Side-chain changes in a nanobody against a PhnA family protein

The starting design is a 123-residue nanobody modelled against a PhnA family protein from the Terrabacteria group. Its CDR3 runs along one target strand, pairing backbone to backbone, while CDR1 and CDR2 sit over a neighbouring stretch. Every structure and binding verdict here comes from computation, with no experiment behind it.

Target sequence: MDVRDANGNPLTDGDSVTVIKDLKVKGASGAIKQGTKVKNIRLVEGDHNIDCKVDGFGPMKLKSEFVKKL

Starting nanobody: QVQLQESGGGLVQAGGSLRLSCTTSGLTPRTTSLSWFRQAPGEEREFVGAISLSSGSTDYADSVKGRFTISRDNAKNTFYLQMNSLKTEDTAVYYCAALEWDPSDDATLEFYWGQGTQVTVSS

Predicted starting complex, target first:
Amino acid sequence: MDVRDANGNPLTDGDSVTVIKDLKVKGASGAIKQGTKVKNIRLVEGDHNIDCKVDGFGPMKLKSEFVKKL
Amino acid sequence: QVQLQESGGGLVQAGGSLRLSCTTSGLTPRTTSLSWFRQAPGEEREFVGAISLSSGSTDYADSVKGRFTISRDNAKNTFYLQMNSLKTEDTAVYYCAALEWDPSDDATLEFYWGQGTQVTVSS
């Protein structure tokens, strides 16, 4: 599968990325802030195509359009 | 809407073990993970651990690594927190939660919470 970051750069399993905008988290006291570093991503199928873990929130899937490759 | 209910809390002596259960219903394809959090009196709710619904991988807070284990029984729509080598600082209300992408807003996630179950670790 061809997965690209917000800048069009290709992503691969194991890449590190940063979140390019705040992601609101309802039901919690905080947000996933722009600039949050996410290491060791895994590409998966579907709309939310980045399987990862985010400190304080745990594992989740993100959209590749909301991240940029480091 | 996702619904979650915890059970299995109680009083246990330090060094003991306890298993919490969380029964889930209404999970959707937007649900990304199932989590355990805890809250001690006068403190903010603290991440304990979670399991990814896509990969099955687990993540734990440093304070519980090696002592707590999350597992799932999909046939029963239940996930568990096995707590071993309990310490008095593990005393808290334990919440299970589901993290889901908002269906109407691409940049918003939401936690759905259970009611909580009290765990008290005595010395």
């Amino acid at each position: 599968m061809d997965v690209r970051d917000a800048n069009g750069n290709p992503l691969t399993d194991g890449d590190s990325v940063t979140v390019i905008k705040d992601l609101k988290v309802k039901g919690a006291s905080g947000a996933i802030k722009q600039g949050t570093k996410v290491k060791n991503i895994r590409l998966v199928e579907g709309d939310h195509n980045i399987d990862c873990k985010v400190d304080g929130f745990g594992p989740m899937k993100l959209k590749s359009e909301f991240v940029k490759k480091l | 809407q996702v619904q979650l209910q915890e059970s299995g809390g109680g009083l246990v002596q330090a060094g003991g073990s306890l298993r919490l259960s969380c029964t889930t219903s209404g999970l959707t394809p937007r649900t990304t993970s199932l989590s355990w959090f805890r809250q001690a009196p006068g403190e903010e709710r603290e991440f304990v651990g979670a399991i990814s619904l896509s990969s099955g991988s687990t993540d734990y807070a440093d304070s519980v690594k090696g002592r707590f284990t999350i597992s799932r029984d999909n046939a029963k729509n239940t996930f568990y927190l096995q707590m071993n080598s309990l310490k008095t600082e593990d005393t808290a209300v334990y919440y299970c939660a589901a993290l889901e992408w908002d269906p109407s807003d691409d940049a918003t996630l939401e936690f759905y919470w259970g009611q909580g179950t009290q765990v008290t670790v005595s010395s």

Residues are numbered sequentially along each chain, without an antibody numbering scheme. Each candidate changes binder residues in the template, meaning the best design so far, and is compared with it.

The first candidate combines Ser57→Arg in CDR2 with Phe111→Tyr in CDR3. Ser57 only grazes target Pro59, while Phe111 rests against target Val25, Ala28 and Phe57 and pairs with the Lys26 backbone. The changes likely make a tighter binder, and this becomes the template. Arg57 forms a salt bridge with target Asp51, despite lying near the positive Arg42 and Lys53, and Tyr111 keeps most of the old contacts. The bridge may help, but neither change is tested alone.

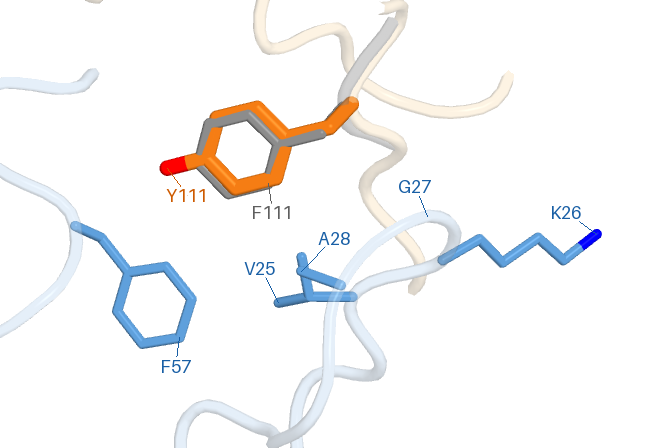
Phe111→Tyr beside target Val25, Lys26, Ala28 and Phe57, with the old side chain gray, the new one orange and target residues blue. In every panel, a dashed line is a polar contact in that particular model; the text follows the consensus of the predictions, so the two can differ.

Next come Asp102→Glu and Ala107→Asp in CDR3. Asp102 has a salt bridge to target Lys26, and Ala107 a backbone hydrogen bond to Lys24. With both introduced, the predicted verdict is no change, so the template stays. Glu102 loses its bridge while Asp107 gains one with target Lys21, and the two effects may cancel.

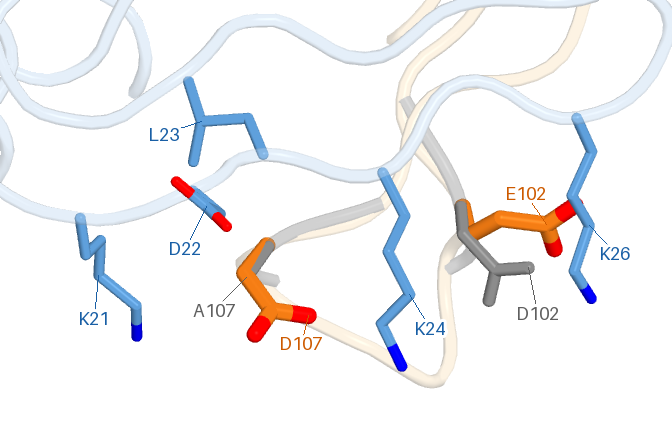
Ala107→Asp and Asp102→Glu with target Lys21, Lys24 and Lys26.

Another CDR3 pair is Leu99→Tyr and Ala107→Val. Leu99 leans on target Met60, and Ala107 bonds to the Lys24 backbone. This variant is predicted to bind far worse. It cannot be placed reliably on the target, so there are no contacts to show which larger side chain is responsible.

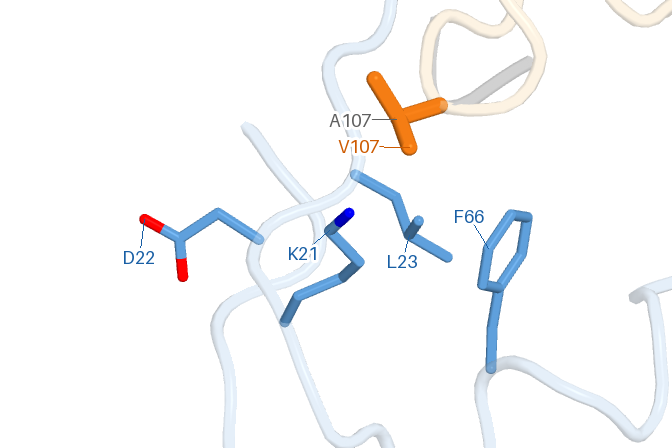
Ala107→Val near target Lys21, Leu23 and Phe66.

Ser55→Gly removes a CDR2 hydroxyl that hydrogen-bonds to target Asp51. It likely leaves the binder neither tighter nor looser. Gly55 makes little contact, and binder Arg57 also loses its bridge to Asp51. Both links seem dispensable, which cautions against crediting that bridge for the earlier gain.

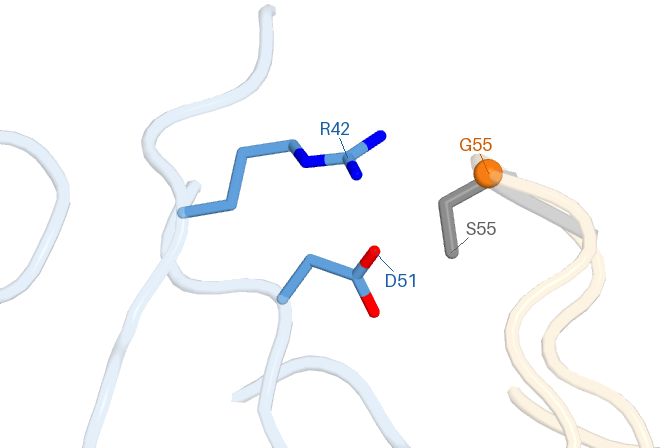
Ser55→Gly beside target Arg42 and Asp51.

Leu109→Tyr alters a CDR3 residue that holds target Lys24 and Lys26 through its backbone. The predicted verdict is improvement, and Tyr109 joins the template. The backbone pairing survives, while the ring settles among target Leu23, Val25, His48 and Met60, and the residue hydrogen-bonds to the Lys61 backbone. Tyrosine probably suits this site because it fills a largely nonpolar space and carries a hydroxyl that can reach a polar partner.

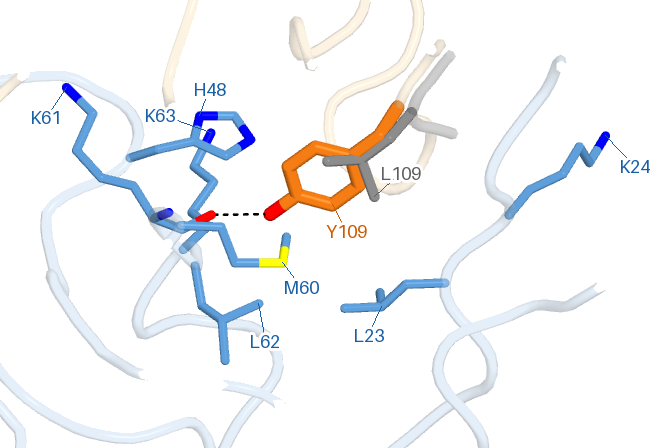
Leu109→Tyr among target Leu23, His48, Met60 and Lys61.

Asp106→Glu lengthens a CDR3 acid that bridges to target Lys63, touches His48 and Phe66, and lies near the negative Asp47. The variant is expected to bind about as well and is not adopted. Glu106 keeps these contacts and also approaches target Glu65, so its extra reach appears to offer little beside these acids.

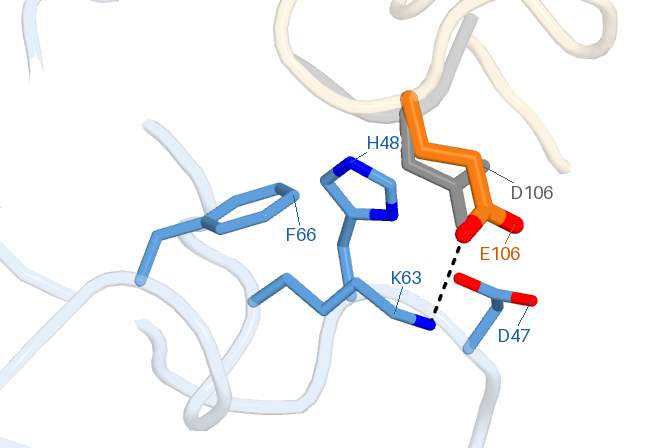
Asp106→Glu with target Asp47, His48, Lys63 and Phe66.

Ala107→Gly is then paired with Tyr109→Leu. Ala107 now touches target Phe66, and Tyr109 occupies the pocket by Leu23 and Met60. Together they likely make a much looser binder. Both keep their backbone bonds, but the Phe66 contact, the pocket contacts and the bond from position 109 to Lys61 disappear. Undoing the tyrosine plausibly explains part of the loss, and glycine's flexibility may add to it.

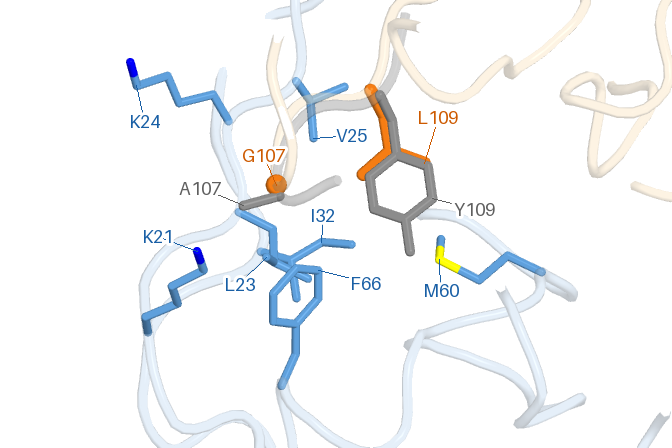
Tyr109→Leu and Ala107→Gly near target Leu23, Lys24, Met60 and Phe66.

The following candidate carries Ser35→Lys in CDR1 and Ser55→Arg in CDR2. Ser35 just brushes target Phe57, and Ser55 bonds to Asp51. The computed verdict is impairment. Lys35 bonds to the target's Phe57 backbone, and Arg55 reaches Arg42, Leu43 and Val44, but binder Phe47 loses contact with Phe57 and binder Arg57 loses its bridge. The long, positive side chains may disturb more than they add.

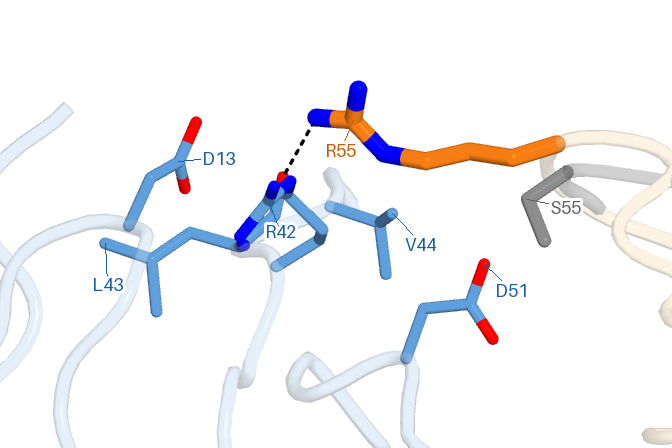
Ser55→Arg beside target Arg42, Leu43, Val44 and Asp51.

Tyr111→Asp replaces the ring lying against target Val25, Ala28 and Phe57 with a short acid. The variant is predicted to bind far worse. Asp111 bonds to the backbone of target Gly27 and Ala28, but the pairing with Lys26 is gone and the nanobody shifts position. This nonpolar patch probably needs a ring to cover it, which new hydrogen bonds cannot replace.

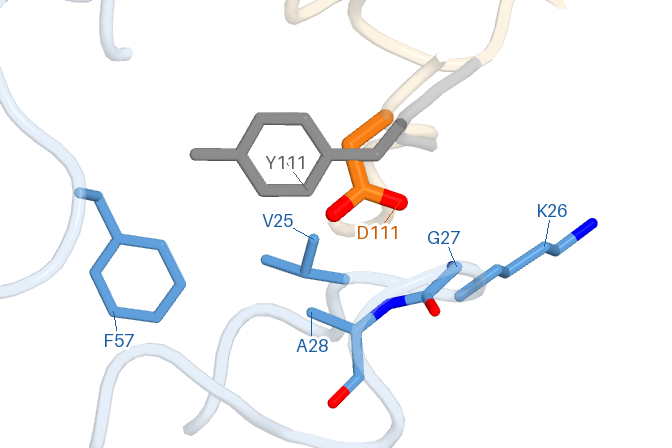
Tyr111→Asp with target Val25, Gly27, Ala28 and Phe57.

Thr32→Ala trims a CDR1 side chain resting on target Met60 and Lys61. It likely makes a looser binder. Ala32 hardly reaches either residue, and binder Ser52 and Arg57 lose hydrogen bonds. Threonine's modest bulk seems to help seat the loops.

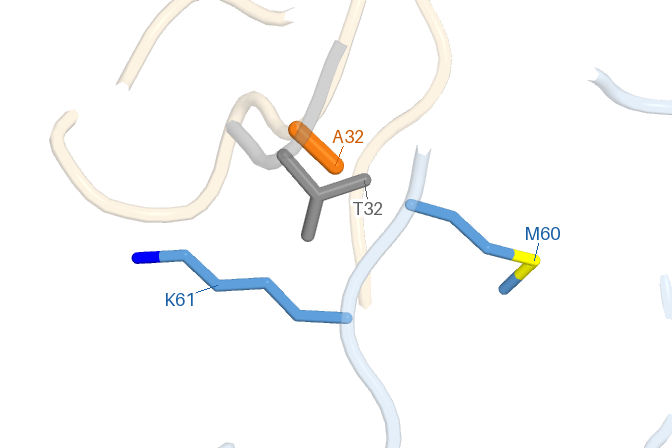
Thr32→Ala beside target Met60 and Lys61.

Ser33→Phe in CDR1 comes with Asp59→Gly in CDR2. Ser33 bonds to the backbone of target Pro59, and binder Asp59 touches target Lys53 and Pro59. The predicted verdict is severe impairment. Phe33 spreads over target Asp51 and Pro59 through Lys61 without the hydrogen bond, Gly59 has no lasting contact, and binder Phe47 leaves target Phe57 and Gly58. Either change could be responsible.

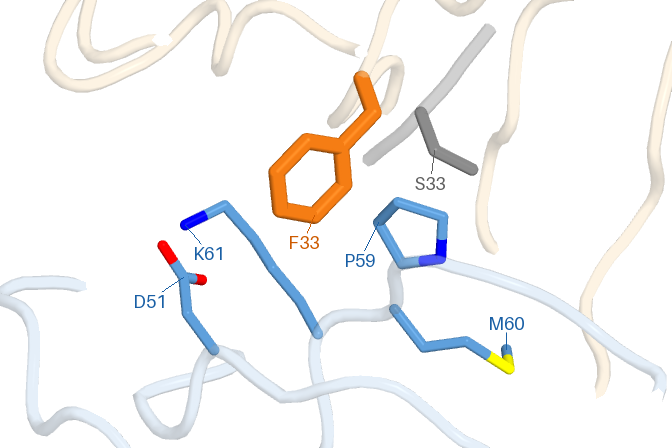
Ser33→Phe against target Asp51, Pro59, Met60 and Lys61.

Ser33→Asn and Ser54→Thr replace serines that bond to the target's Pro59 backbone and Asp51, respectively. The variant is predicted to bind better and becomes the template. Asn33 bonds to the backbone of both target Phe57 and Pro59, while Thr54 trades Asp51 for contact with Lys61, whose backbone now bonds to binder Thr32. An amide can both donate and accept hydrogen bonds, which may suit this exposed backbone, though the credit cannot be divided.

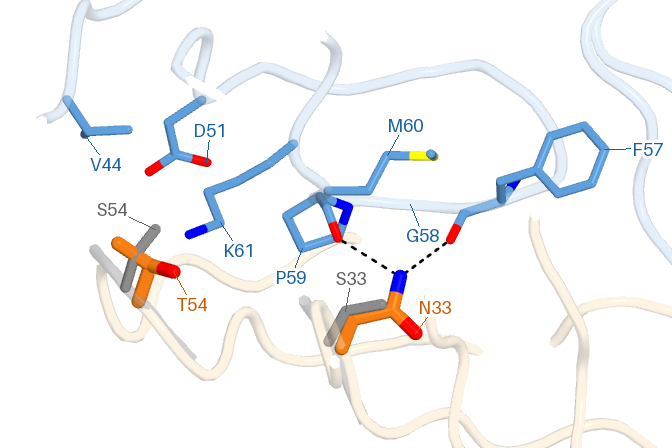
Ser33→Asn and Ser54→Thr with target Asp51, Phe57, Pro59 and Lys61.

Ser35→Tyr and Thr58→Ile enlarge residues that only skim target Phe57 and Pro59, respectively. They likely make a much looser binder. Tyr35 touches target Pro59 and bonds to its backbone, while Ile58 finds no steady partner. Binder Thr32 loses its hold on Met60 and the Lys61 backbone, and Asn33 its bond to Phe57, suggesting that the ring may crowd its CDR1 neighbours.

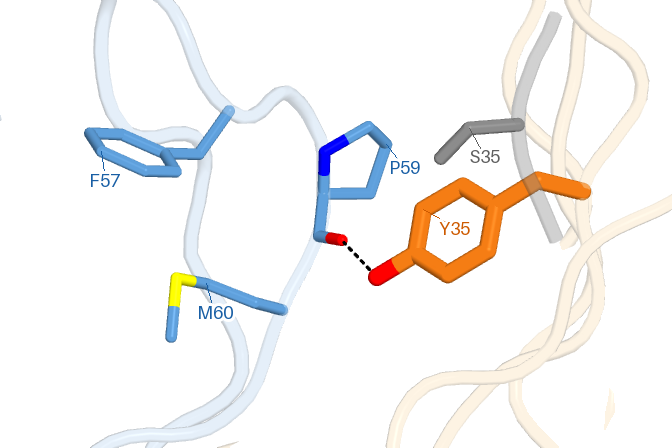
Ser35→Tyr near target Phe57, Pro59 and Met60.

Tyr109→Glu and Glu110→Ala change the pocket tyrosine and its neighbour, which lies along target Lys26. The computed verdict is a large impairment. Glu109 keeps the backbone pairing and touches target Val25 and Met60, but loses Leu23, His48 and the Lys61 bond. Ala110 scarcely reaches Lys26. A charge in this largely nonpolar pocket is probably costly, although losing the acid beside Lys26 may also matter.

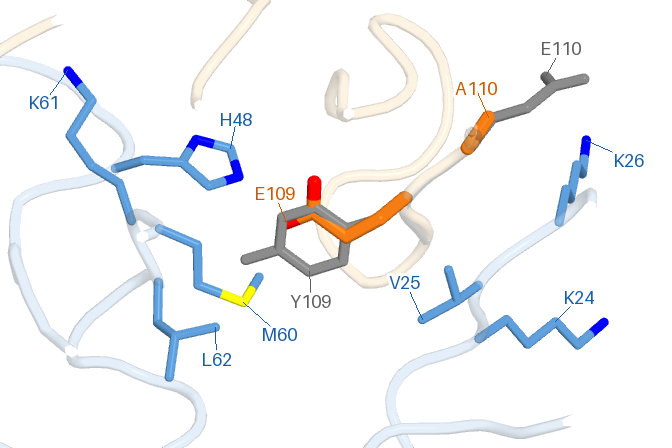
Tyr109→Glu and Glu110→Ala with target Val25, Lys26, His48 and Met60.

Tyr109→Leu and Tyr111→Phe restore the starting residues in the pocket by target Leu23 and on the patch by Val25. The variant is expected to bind worse. Phe111 matches the tyrosine's contacts, whereas Leu109 retains only target Met60 and the backbone pairing. Position 109 is the likelier cause, consistent with its earlier test alone.

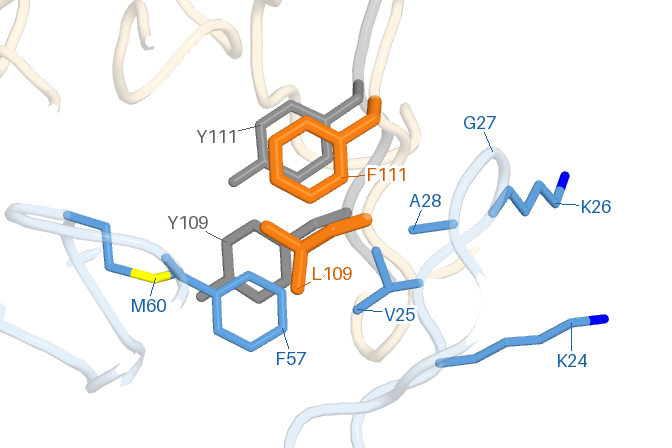
Tyr109→Leu and Tyr111→Phe with target Val25, Lys26, Phe57 and Met60.

Ser35→Asn and Ser52→His alter a serine at the fringe of target Phe57 and another against Pro59. They likely make a much looser binder. Asn35 gains almost nothing, and His52 touches target Asp51 and Pro59, while binder Phe47 loses target Gly56 and Phe57. The added bulk may unseat this face, but neither change is isolated.

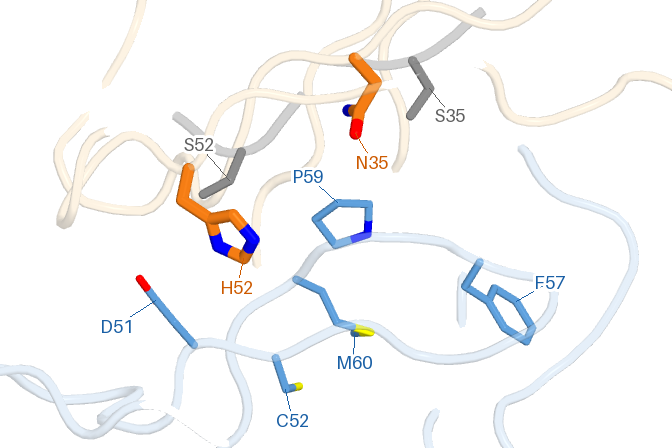
Ser52→His and Ser35→Asn near target Asp51, Phe57 and Pro59.

Asn33→Tyr replaces the amide bonded to the backbone of target Phe57 and Pro59. The predicted verdict is severe impairment. Tyr33 bonds to target Asp51 and covers Pro59 and Met60, but the backbone bonds vanish and binder Thr32 loses Met60. Together with the phenylalanine candidate, this suggests that the position needs a small, polar side chain.

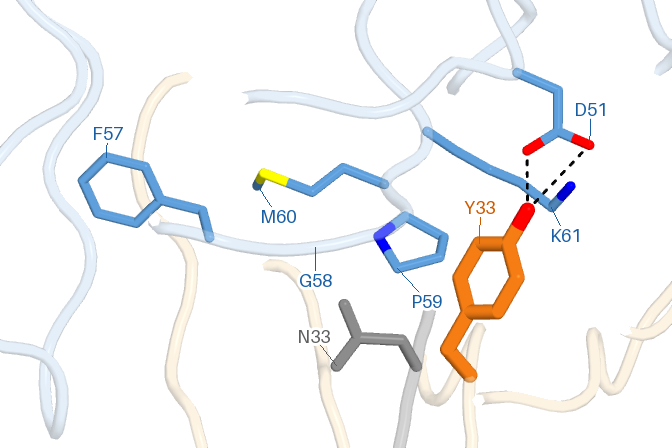
Asn33→Tyr with target Asp51, Phe57, Pro59 and Met60.

Thr54→Asp puts an acid where threonine touches target Lys61. The variant is predicted to bind about as well, and the template stays. Asp54 forms a salt bridge with that lysine, but surface charges already interact well with water, so pairing them may yield little.

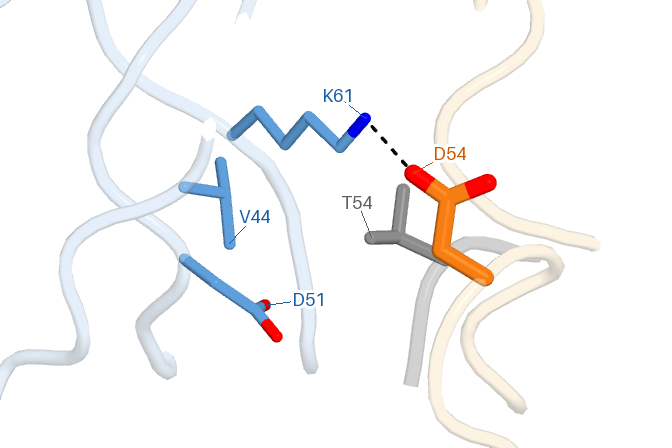
Thr54→Asp beside target Val44, Asp51 and Lys61.

Thr108→Val swaps a hydroxyl for a methyl in a CDR3 residue lying against target Lys24 and Lys26. It likely makes the binder neither tighter nor looser, and is not kept. Val108 touches the same lysines, so shape appears to matter more here than the hydroxyl.

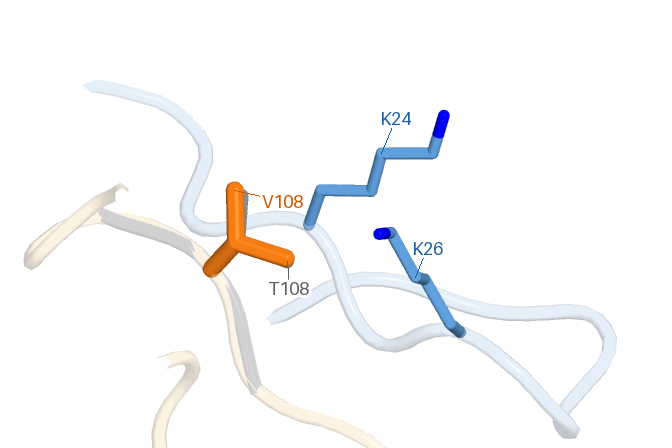
Thr108→Val against target Lys24 and Lys26.

The best design overall carries Ser33→Asn, Ser54→Thr, Ser57→Arg, Leu109→Tyr and Phe111→Tyr. It is predicted to bind far better than the start, with a confidently modelled interface.

Final nanobody: QVQLQESGGGLVQAGGSLRLSCTTSGLTPRTTNLSWFRQAPGEEREFVGAISLTSGRTDYADSVKGRFTISRDNAKNTFYLQMNSLKTEDTAVYYCAALEWDPSDDATYEYYWGQGTQVTVSS

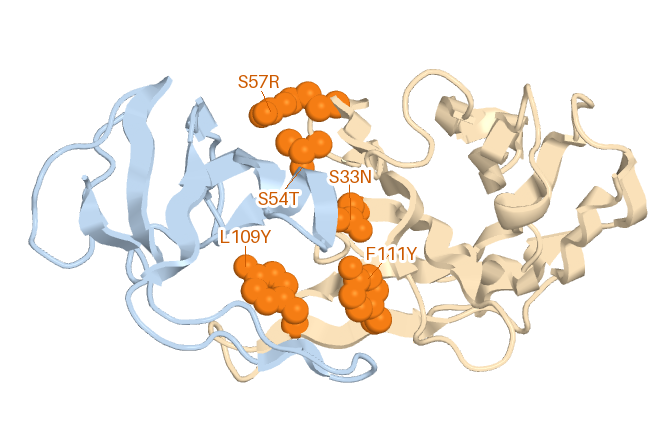
The final complex, with the target pale blue, the binder pale orange and side chains that differ from the start as orange spheres.

The predictions favor a CDR3 that pairs with the backbone of target Lys24 and Lys26 and anchors itself with aromatic side chains. Binder position 109 does best with tyrosine, filling the pocket by target Leu23, His48 and Met60 and reaching the Lys61 backbone. Position 111 needs a ring over target Val25, Ala28 and Phe57, with no clear preference between tyrosine and phenylalanine. In CDR1, the models favor threonine at 32 against target Met60 and a small polar residue at 33, such as asparagine, bonded to the backbone around Pro59.

Binder positions 54, 55, 106 and 108 tolerate the modest changes tried, and an extra salt bridge does not by itself improve predicted binding. The models argue against acids at 109 or 111, trimming 32, and rings at 33. Larger residues at 35 and 52 also look risky, although they appear only alongside other changes.